# Designing a minibinder for an Mrr domain protein

The target is a restriction endonuclease type IV Mrr domain-containing protein from Lentibacillus sp. JNUCC-1.

Target sequence: MARRHFRLQRKQKEAELRKQELERLGNLNSLKKMTPIDFEYYISDLFHQMGFDAHVTKATGDGGKDILIYKKDFHAIIECKRYVKQKVTRPHVQKFYSAIIDCKADKGYIITTGEFTAQAISYAIGKSIVLIDGRRLIRIIEDITQGAEQGAHADMILRLT

Starting binder: MTEEEGDEWWELVDEAFDEALEAADAAGKLPTMTGLEKLQSMMDASIEAMRRLEANMRARAGQ

In silico complex, binder last:
């Protein structure tokens, strides 16, 4: 009796976790359909919703930073990689780290709809670099949606799809 | 680092981040947590995840 009840509870919990993961992947597919520039503006608006002063930079010649963010004494740069199946590589992260140093930013965020190679991860750890892949990006969006007033992120997503 | 170890690292990042948010919730801090504080928690989770990955790798090598 108790063993069967425990197994049923595990199966019910596992099914709910799979449902949540499917919802996350569905949202990610919408982001992957954006143009790269639309993705940059989406990320900028997301950081605005988190309380940052965020500005998309001009795409000419400045390589390695797409968005500048500020809040109080905090300054950071963001690089956006709207990938479907490509991975962010170590050379991408190395170039981005140089941009952090040149801008004297406190941190840098590399945000992709795709994934990072193990070498990119290994290079970034221990530096002022935050890696956000597609799955973690969806977690951040969902967390903000849970804490936000109704409609803000849903309206933005609808405009872009 | 192998691609499999990279995948394990991401799972450990999720675990460490969940633990950080659960601790903040238990302390009554989650409703006032800023976006910057949440992003800092993700960075802290990625560092902790590497420590856990390295410990797991040592445990496997000792078996």
């Amino acid at each position: 009796m108790a063993r069967r009840h425990f197994r049923l509870q595990r199966k019910q919990k596992e099914a709910e976790l799979r449902k949540q993961e499917l919802e996350r992947l569905g949202n990610l597919n919408s982001l992957k359909k954006m143009t790269p520039i639309d993705f940059e503006y989406y990320i900028s608006d997301l950081f605005h919703q988190m309380g940052f002063d965020a500005h998309v930079t001009k795409a000419t010649g400045d390589g390695g930073k797409d968005i500048l963010i500020y809040k109080k004494d905090f300054h950071a740069i963001i690089e956006c990689k709207r990938y479907v199946k490509q991975k962010v590589t170590r050379p991408h992260v190395q170039k981005f780290y140089s941009a952090i140093i040149d801008c004297k930013a406190d941190k840098g965020y590399i945000i992709t709809t795709g994934e990072f190679t193990a070498q990119a991860i290994s290079y970034a750890i221990g530096k002022s670099i935050v890696l956000i892949d597609g799955r973690r990006l969806i977690r951040i969006i969902e967390d903000i949606t849970q804490g936000a007033e109704q409609g803000a992120h849903a309206d933005m997503i609808l405009r872009l799809t | 680092m192998t691609e499999e170890e990279g995948d394990e690292w991401w799972e450990l990042v999720d675990e460490a981040f969940d633990e950080a948010l659960e601790a903040a919730d238990a302390a009554g801090k989650l409703p006032t947590m800023t976006g910057l504080e949440k992003l800092q928690s993700m960075m802290d989770a990625s560092i902790e995840a590497m420590r856990r990955l390295e410990a797991n790798m040592r445990a496997r090598a000792g078996q």

All structures and outcomes here are computed rather than measured, so every effect on binding is a prediction.

## The middle of helix 2

Problem: The starting binder is the first incumbent, or best design so far. How does the helix 2 swap M42S compare?

Solution: It comes out far behind in the prediction. Binder M42 rests against target R136, and with serine the complex cannot be modelled reliably. A short, polar side chain probably leaves this space unfilled.

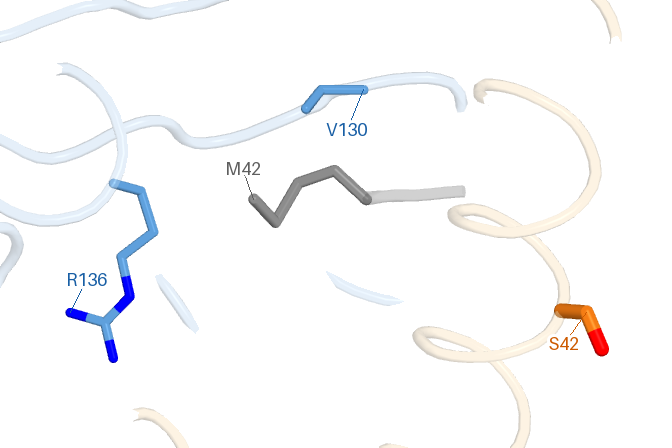
M42S overlaid on the incumbent's pose, with the old side chain gray, the new one orange, and target V130 and R136 blue. In every panel, a dashed line is a polar contact in that particular model; the text counts only contacts that most of the models share.

Problem: What about T2D/E11L/M42G, spanning the opening loop and both helices?

Solution: This mutant also falls far behind, with no dependable pose. Binder T2 and E11 only graze target A118 and R136, respectively. Glycine, which removes the M42 side chain and tends to destabilize helices, is the likeliest cause, though no swap is isolated.

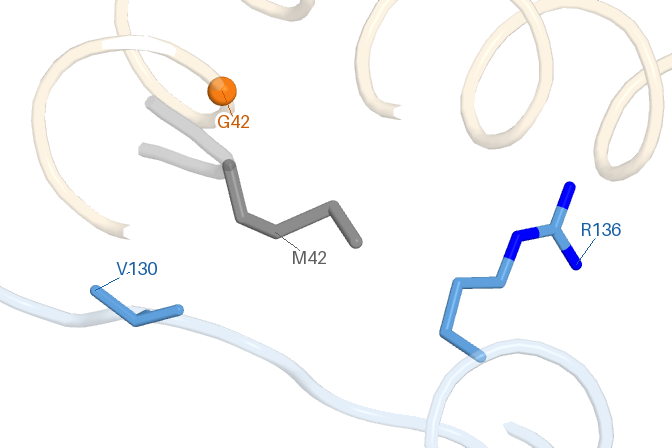
M42G overlaid on the incumbent's pose beside target V130 and R136.

## The N-terminus and helix 1

Problem: How does E3L, early in helix 1, fare?

Solution: The prediction puts it far behind. Binder E3 forms a salt bridge with target K87. Uncharged leucine cannot replace that pairing, which may explain why the mutant's placement is uncertain.

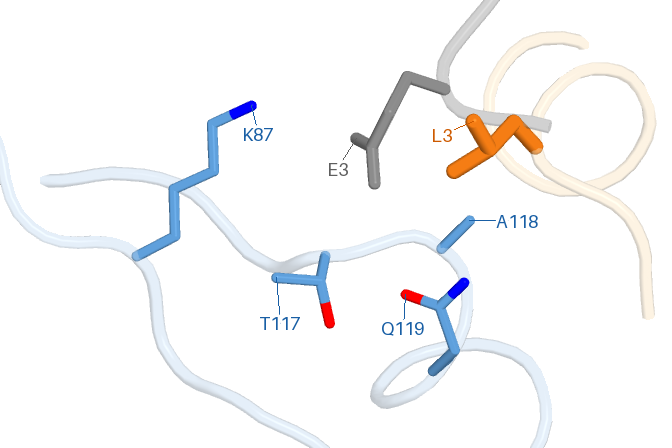
E3L with target K87, T117, A118 and Q119.

Problem: Farther along helix 1, what does D14S do?

Solution: It trails far behind and yields no trustworthy complex. Binder D14 pairs its negative charge with target R136 and R139, and neutral serine is presumably a poor partner for these arginines.

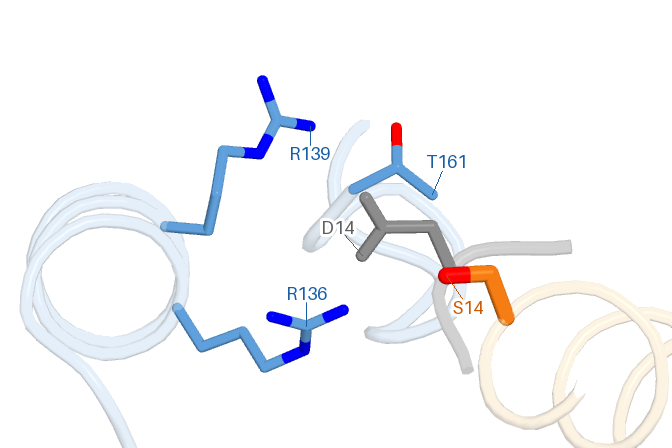
D14S with target R136, R139 and T161.

Problem: What follows from M1H, at the binder's tip?

Solution: The mutant comes out far behind, without a reliable pose. Binder M1 lies against target A118 and I121, a nonpolar patch that probably suits flexible methionine better than a polar ring.

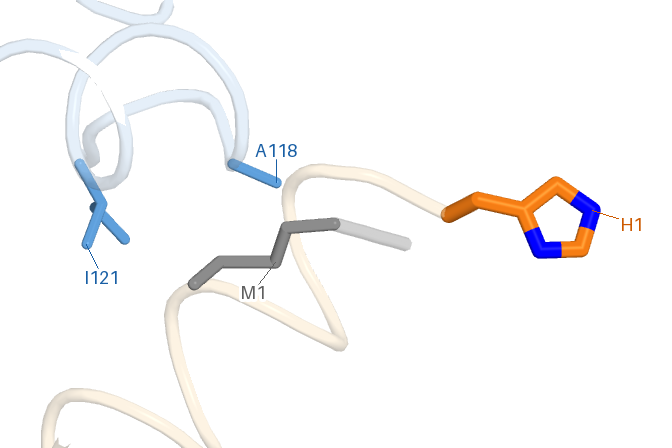
M1H overlaid on the incumbent's pose near target A118 and I121.

## Along the helical faces

Problem: How does M43H/M57V, both in helix 2, compare with the starting binder?

Solution: It comes out far ahead in the prediction and becomes the incumbent. Binder M43 lies against target K107, S128 and V130. H43 still touches K107 and V130, and adds hydrogen bonds to K107 and the K127 backbone. Histidine's ability to both donate and accept hydrogen bonds plausibly explains the gain. Position 57 makes no lasting target contact either way, but a contribution from valine cannot be excluded.

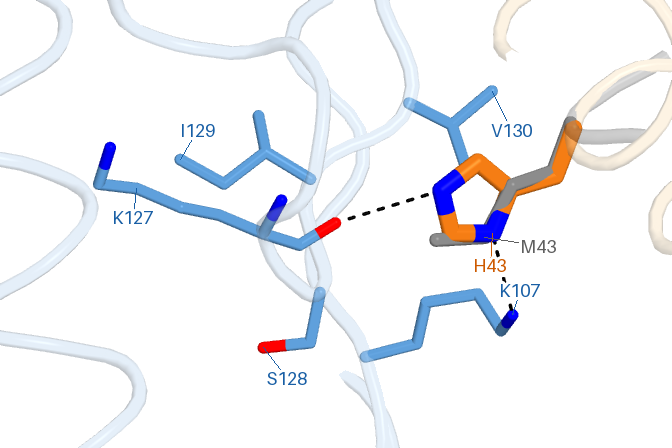
M43H with target K107 and K127 through V130.

Problem: What happens with L39Y, a helical turn from binder H43?

Solution: It lands far behind, and its placement is unreliable. Binder L39 nestles among target F47, M50, F52 and Y109. Tyrosine may be too bulky or too polar for this hydrophobic pocket.

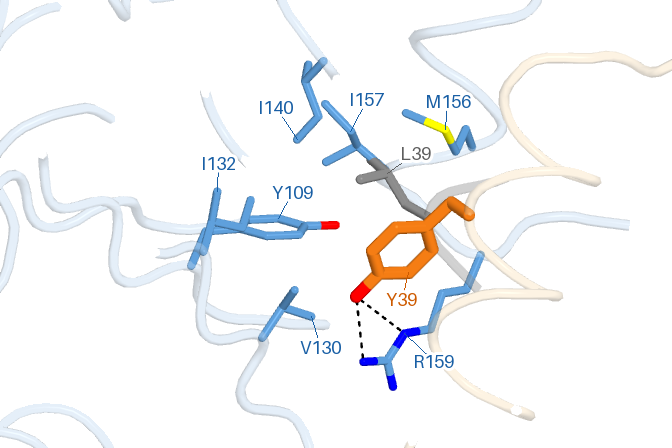
L39Y with target residues including Y109, V130, I132 and I140.

Problem: How do the adjacent helix 2 swaps H43R/D44N fare?

Solution: They come out far behind, with no convincing pose. Binder D44 has no stable target contact, so suspicion falls on arginine, which may be too long to reproduce the H43 hydrogen bonds and may repel target K107. Neither swap is tested alone.

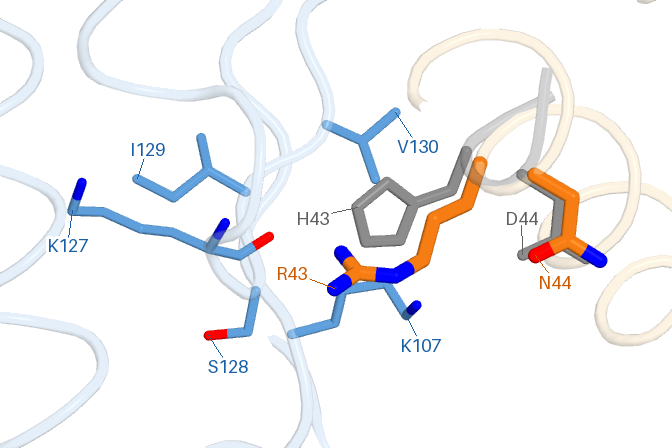
H43R/D44N overlaid on the incumbent's pose by target K107 and K127 through V130.

Problem: What does D14Y/M42E, one swap per helix, do?

Solution: The prediction leaves it far behind, without a dependable complex. Tyrosine removes the charge that pairs binder D14 with target R136 and R139. Glutamate adds a charge where binder M42, in this incumbent, touches nonpolar target I140. Either could be responsible.

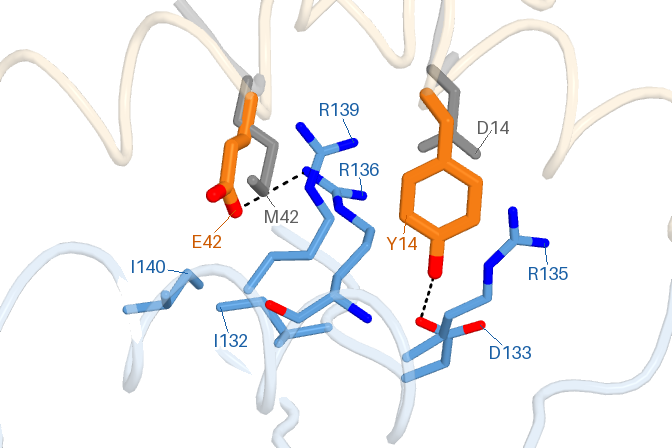
D14Y/M42E with target residues including R136, R139 and I140.

Problem: And M42F by itself?

Solution: This mutant comes out ahead, and the swap is carried forward. Where methionine touches target I140, phenylalanine sits against V130 and R136. A large hydrophobic side chain seems to suit this site, consistent with the setbacks in mutants carrying serine, glycine or glutamate.

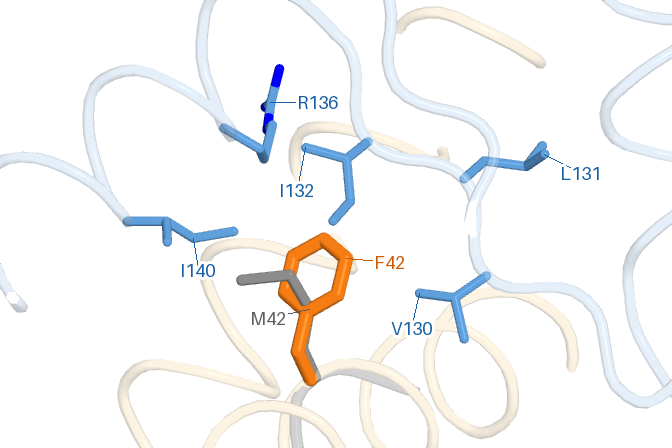
M42F with target V130, L131, I132, R136 and I140.

Problem: How does D18Y in helix 1 compare?

Solution: It comes out about level and is not kept. The salt bridge from binder D18 to target R139 disappears, as does binder F17's contact with that arginine, and tyrosine finds no lasting partner. The contacts do not explain why this costs so little.

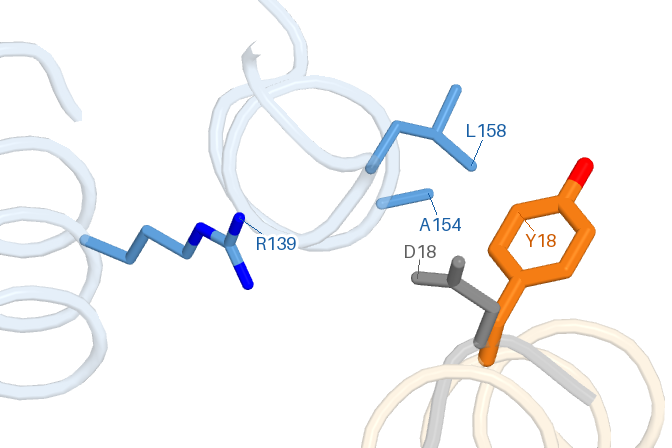
D18Y with target R139, A154 and L158.

## The first turns of helix 2 and their neighbours

Problem: What is the effect of L36N/L39M/Q40L?

Solution: The mutant drops far behind and cannot be placed with confidence. In the incumbent, L36 touches target F52 and F74, L39 occupies the hydrophobic pocket, and Q40 hydrogen-bonds to target K107. Polar asparagine seems ill suited to the aromatic rings, and leucine's side chain cannot hydrogen-bond, but each swap's share is unknown.

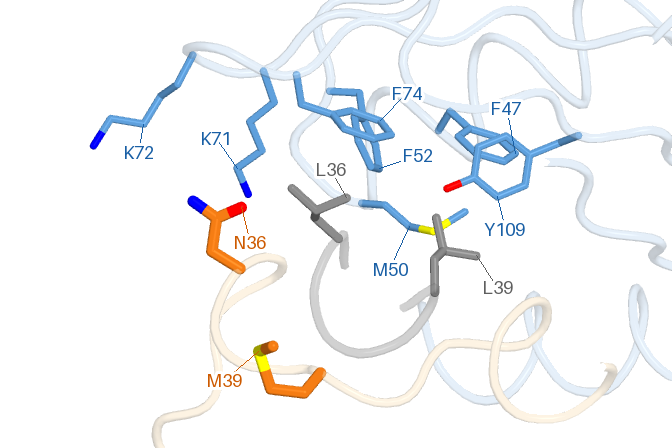
L36N/L39M overlaid on the incumbent's pose, with target residues including F47, M50, F52, F74 and Y109.

Problem: How does K38Y/Q40N/S46Q, all in helix 2, fare?

Solution: It comes out ahead in the prediction and takes over as incumbent. Binder K38 by now only brushes target D143, whereas Y38 lies against I140 and D143 and hydrogen-bonds to the latter. N40 preserves the bond to target K107. Binder S46 grazes target I125, while the longer Q46 hydrogen-bonds to the L131 backbone. Elsewhere, binder H43 gains a bond to the target I129 backbone, and D14 loses its salt bridge with target R139. The credit belongs to the swaps as a set.

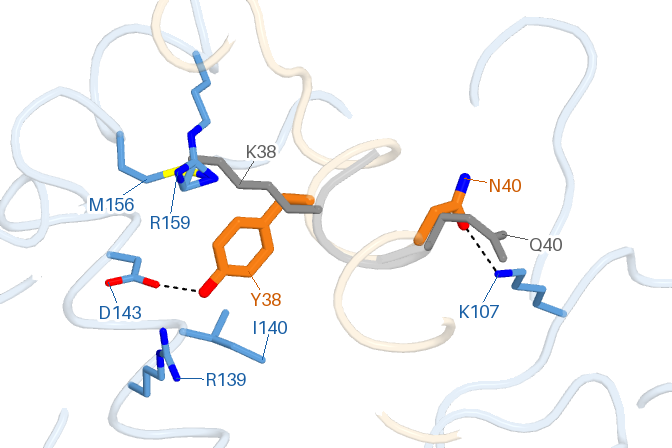
K38Y/Q40N with target residues including K107, I140 and D143.

## Around target I125

Problem: What does W9F/D18E/V57K, spread over both helices, achieve?

Solution: The prediction is roughly a tie, so the incumbent stays. Binder F9 covers target I121 and I125 as tryptophan does, E18 retains the salt bridge to target R139, and position 57 still has no regular partner. Preserved interface chemistry probably explains the result.

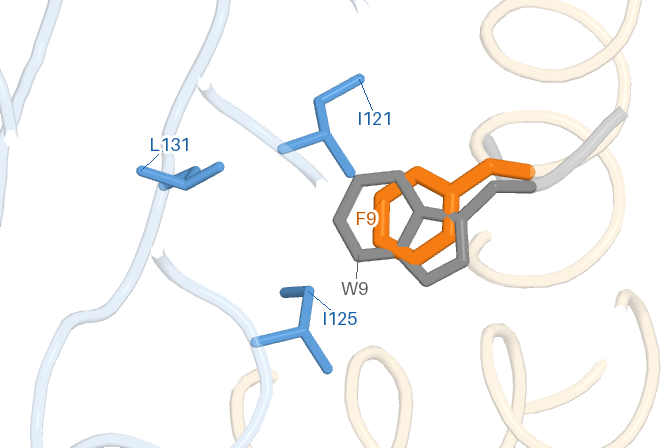
W9F with target I121, I125 and L131.

Problem: What about Q46T in helix 2?

Solution: It finishes about level and is not adopted. Threonine loses the bond to the target L131 backbone and only skims I125. Binder W10 loses contact with target F116, and H43 with target S128 and the I129 backbone. A new contact between binder L30 and target M156 may compensate, but glutamine appears dispensable.

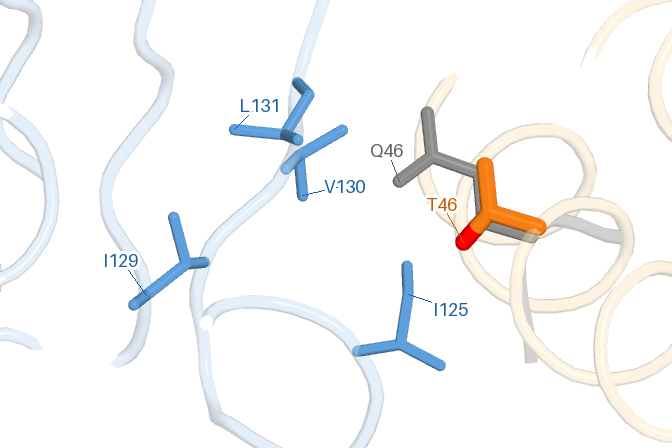
Q46T with target I125, I129, V130 and L131.

## Around target F52

Problem: How does P31K/G35L/L39Y, in the connecting loop and early helix 2, compare?

Solution: It comes out behind. Position 31 has no persistent target contact either way. Binder G35 only brushes the target, whereas L35 presses against M50, F52 and T161 and forms a backbone-to-backbone hydrogen bond with L160. Binder Y39 keeps target F47 and Y109 but trades M50 and F52 for I140. Given the earlier L39Y result, a poor pocket fit may outweigh the added contacts, though the swaps are not separated here.

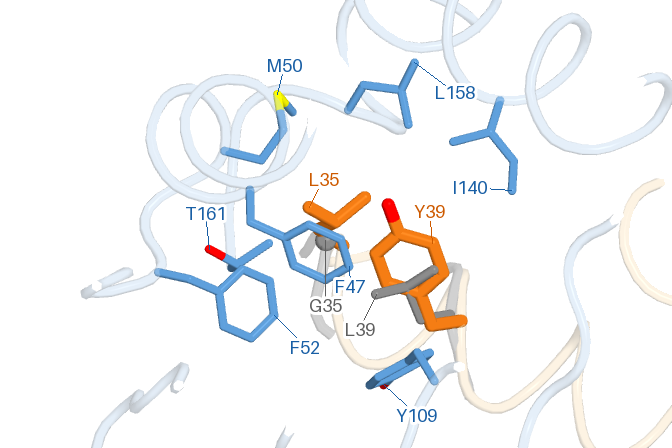
G35L/L39Y with target residues including F47, M50, F52, Y109 and I140.

## What the target wants from a binder

The best design carries K38Y/Q40N/M42F/M43H/S46Q/M57V and comes out far ahead of the start, with a confidently predicted interface.

Final binder: MTEEEGDEWWELVDEAFDEALEAADAAGKLPTMTGLEYLNSFHDAQIEAMRRLEANVRARAGQ

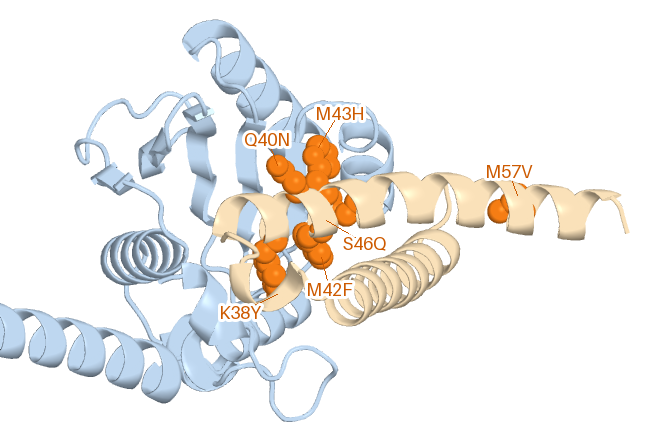
The final complex, with the target pale blue, the binder pale orange and the changed side chains as orange spheres.

On helix 2, the predictions favor hydrophobic binder residues: L36 against target F52 and F74, L39 among F47, M50, F52 and Y109, and F42 against V130 and R136. Beside these they favor hydrogen-bonding side chains, all introduced in combined swaps: H43 toward target K107 and the nearby backbone, N40 toward K107, and Y38 toward D143.

Toward the binder's N-terminus, they favor M1 on target A118 and I121, and acids at positions 3 and 14 facing target K87 and R136. Either tryptophan or phenylalanine serves at position 9. Binder W10 contacts the target broadly but is never varied, while positions 18 and 46 tolerate the swaps tried.

The predictions argue against losing the acids at binder positions 3 and 14, histidine at 1, tyrosine at 39 and a small side chain at 42. Combined swaps also cast doubt on glutamate at 42, arginine at 43, and reversing the polarity of 36 and 40.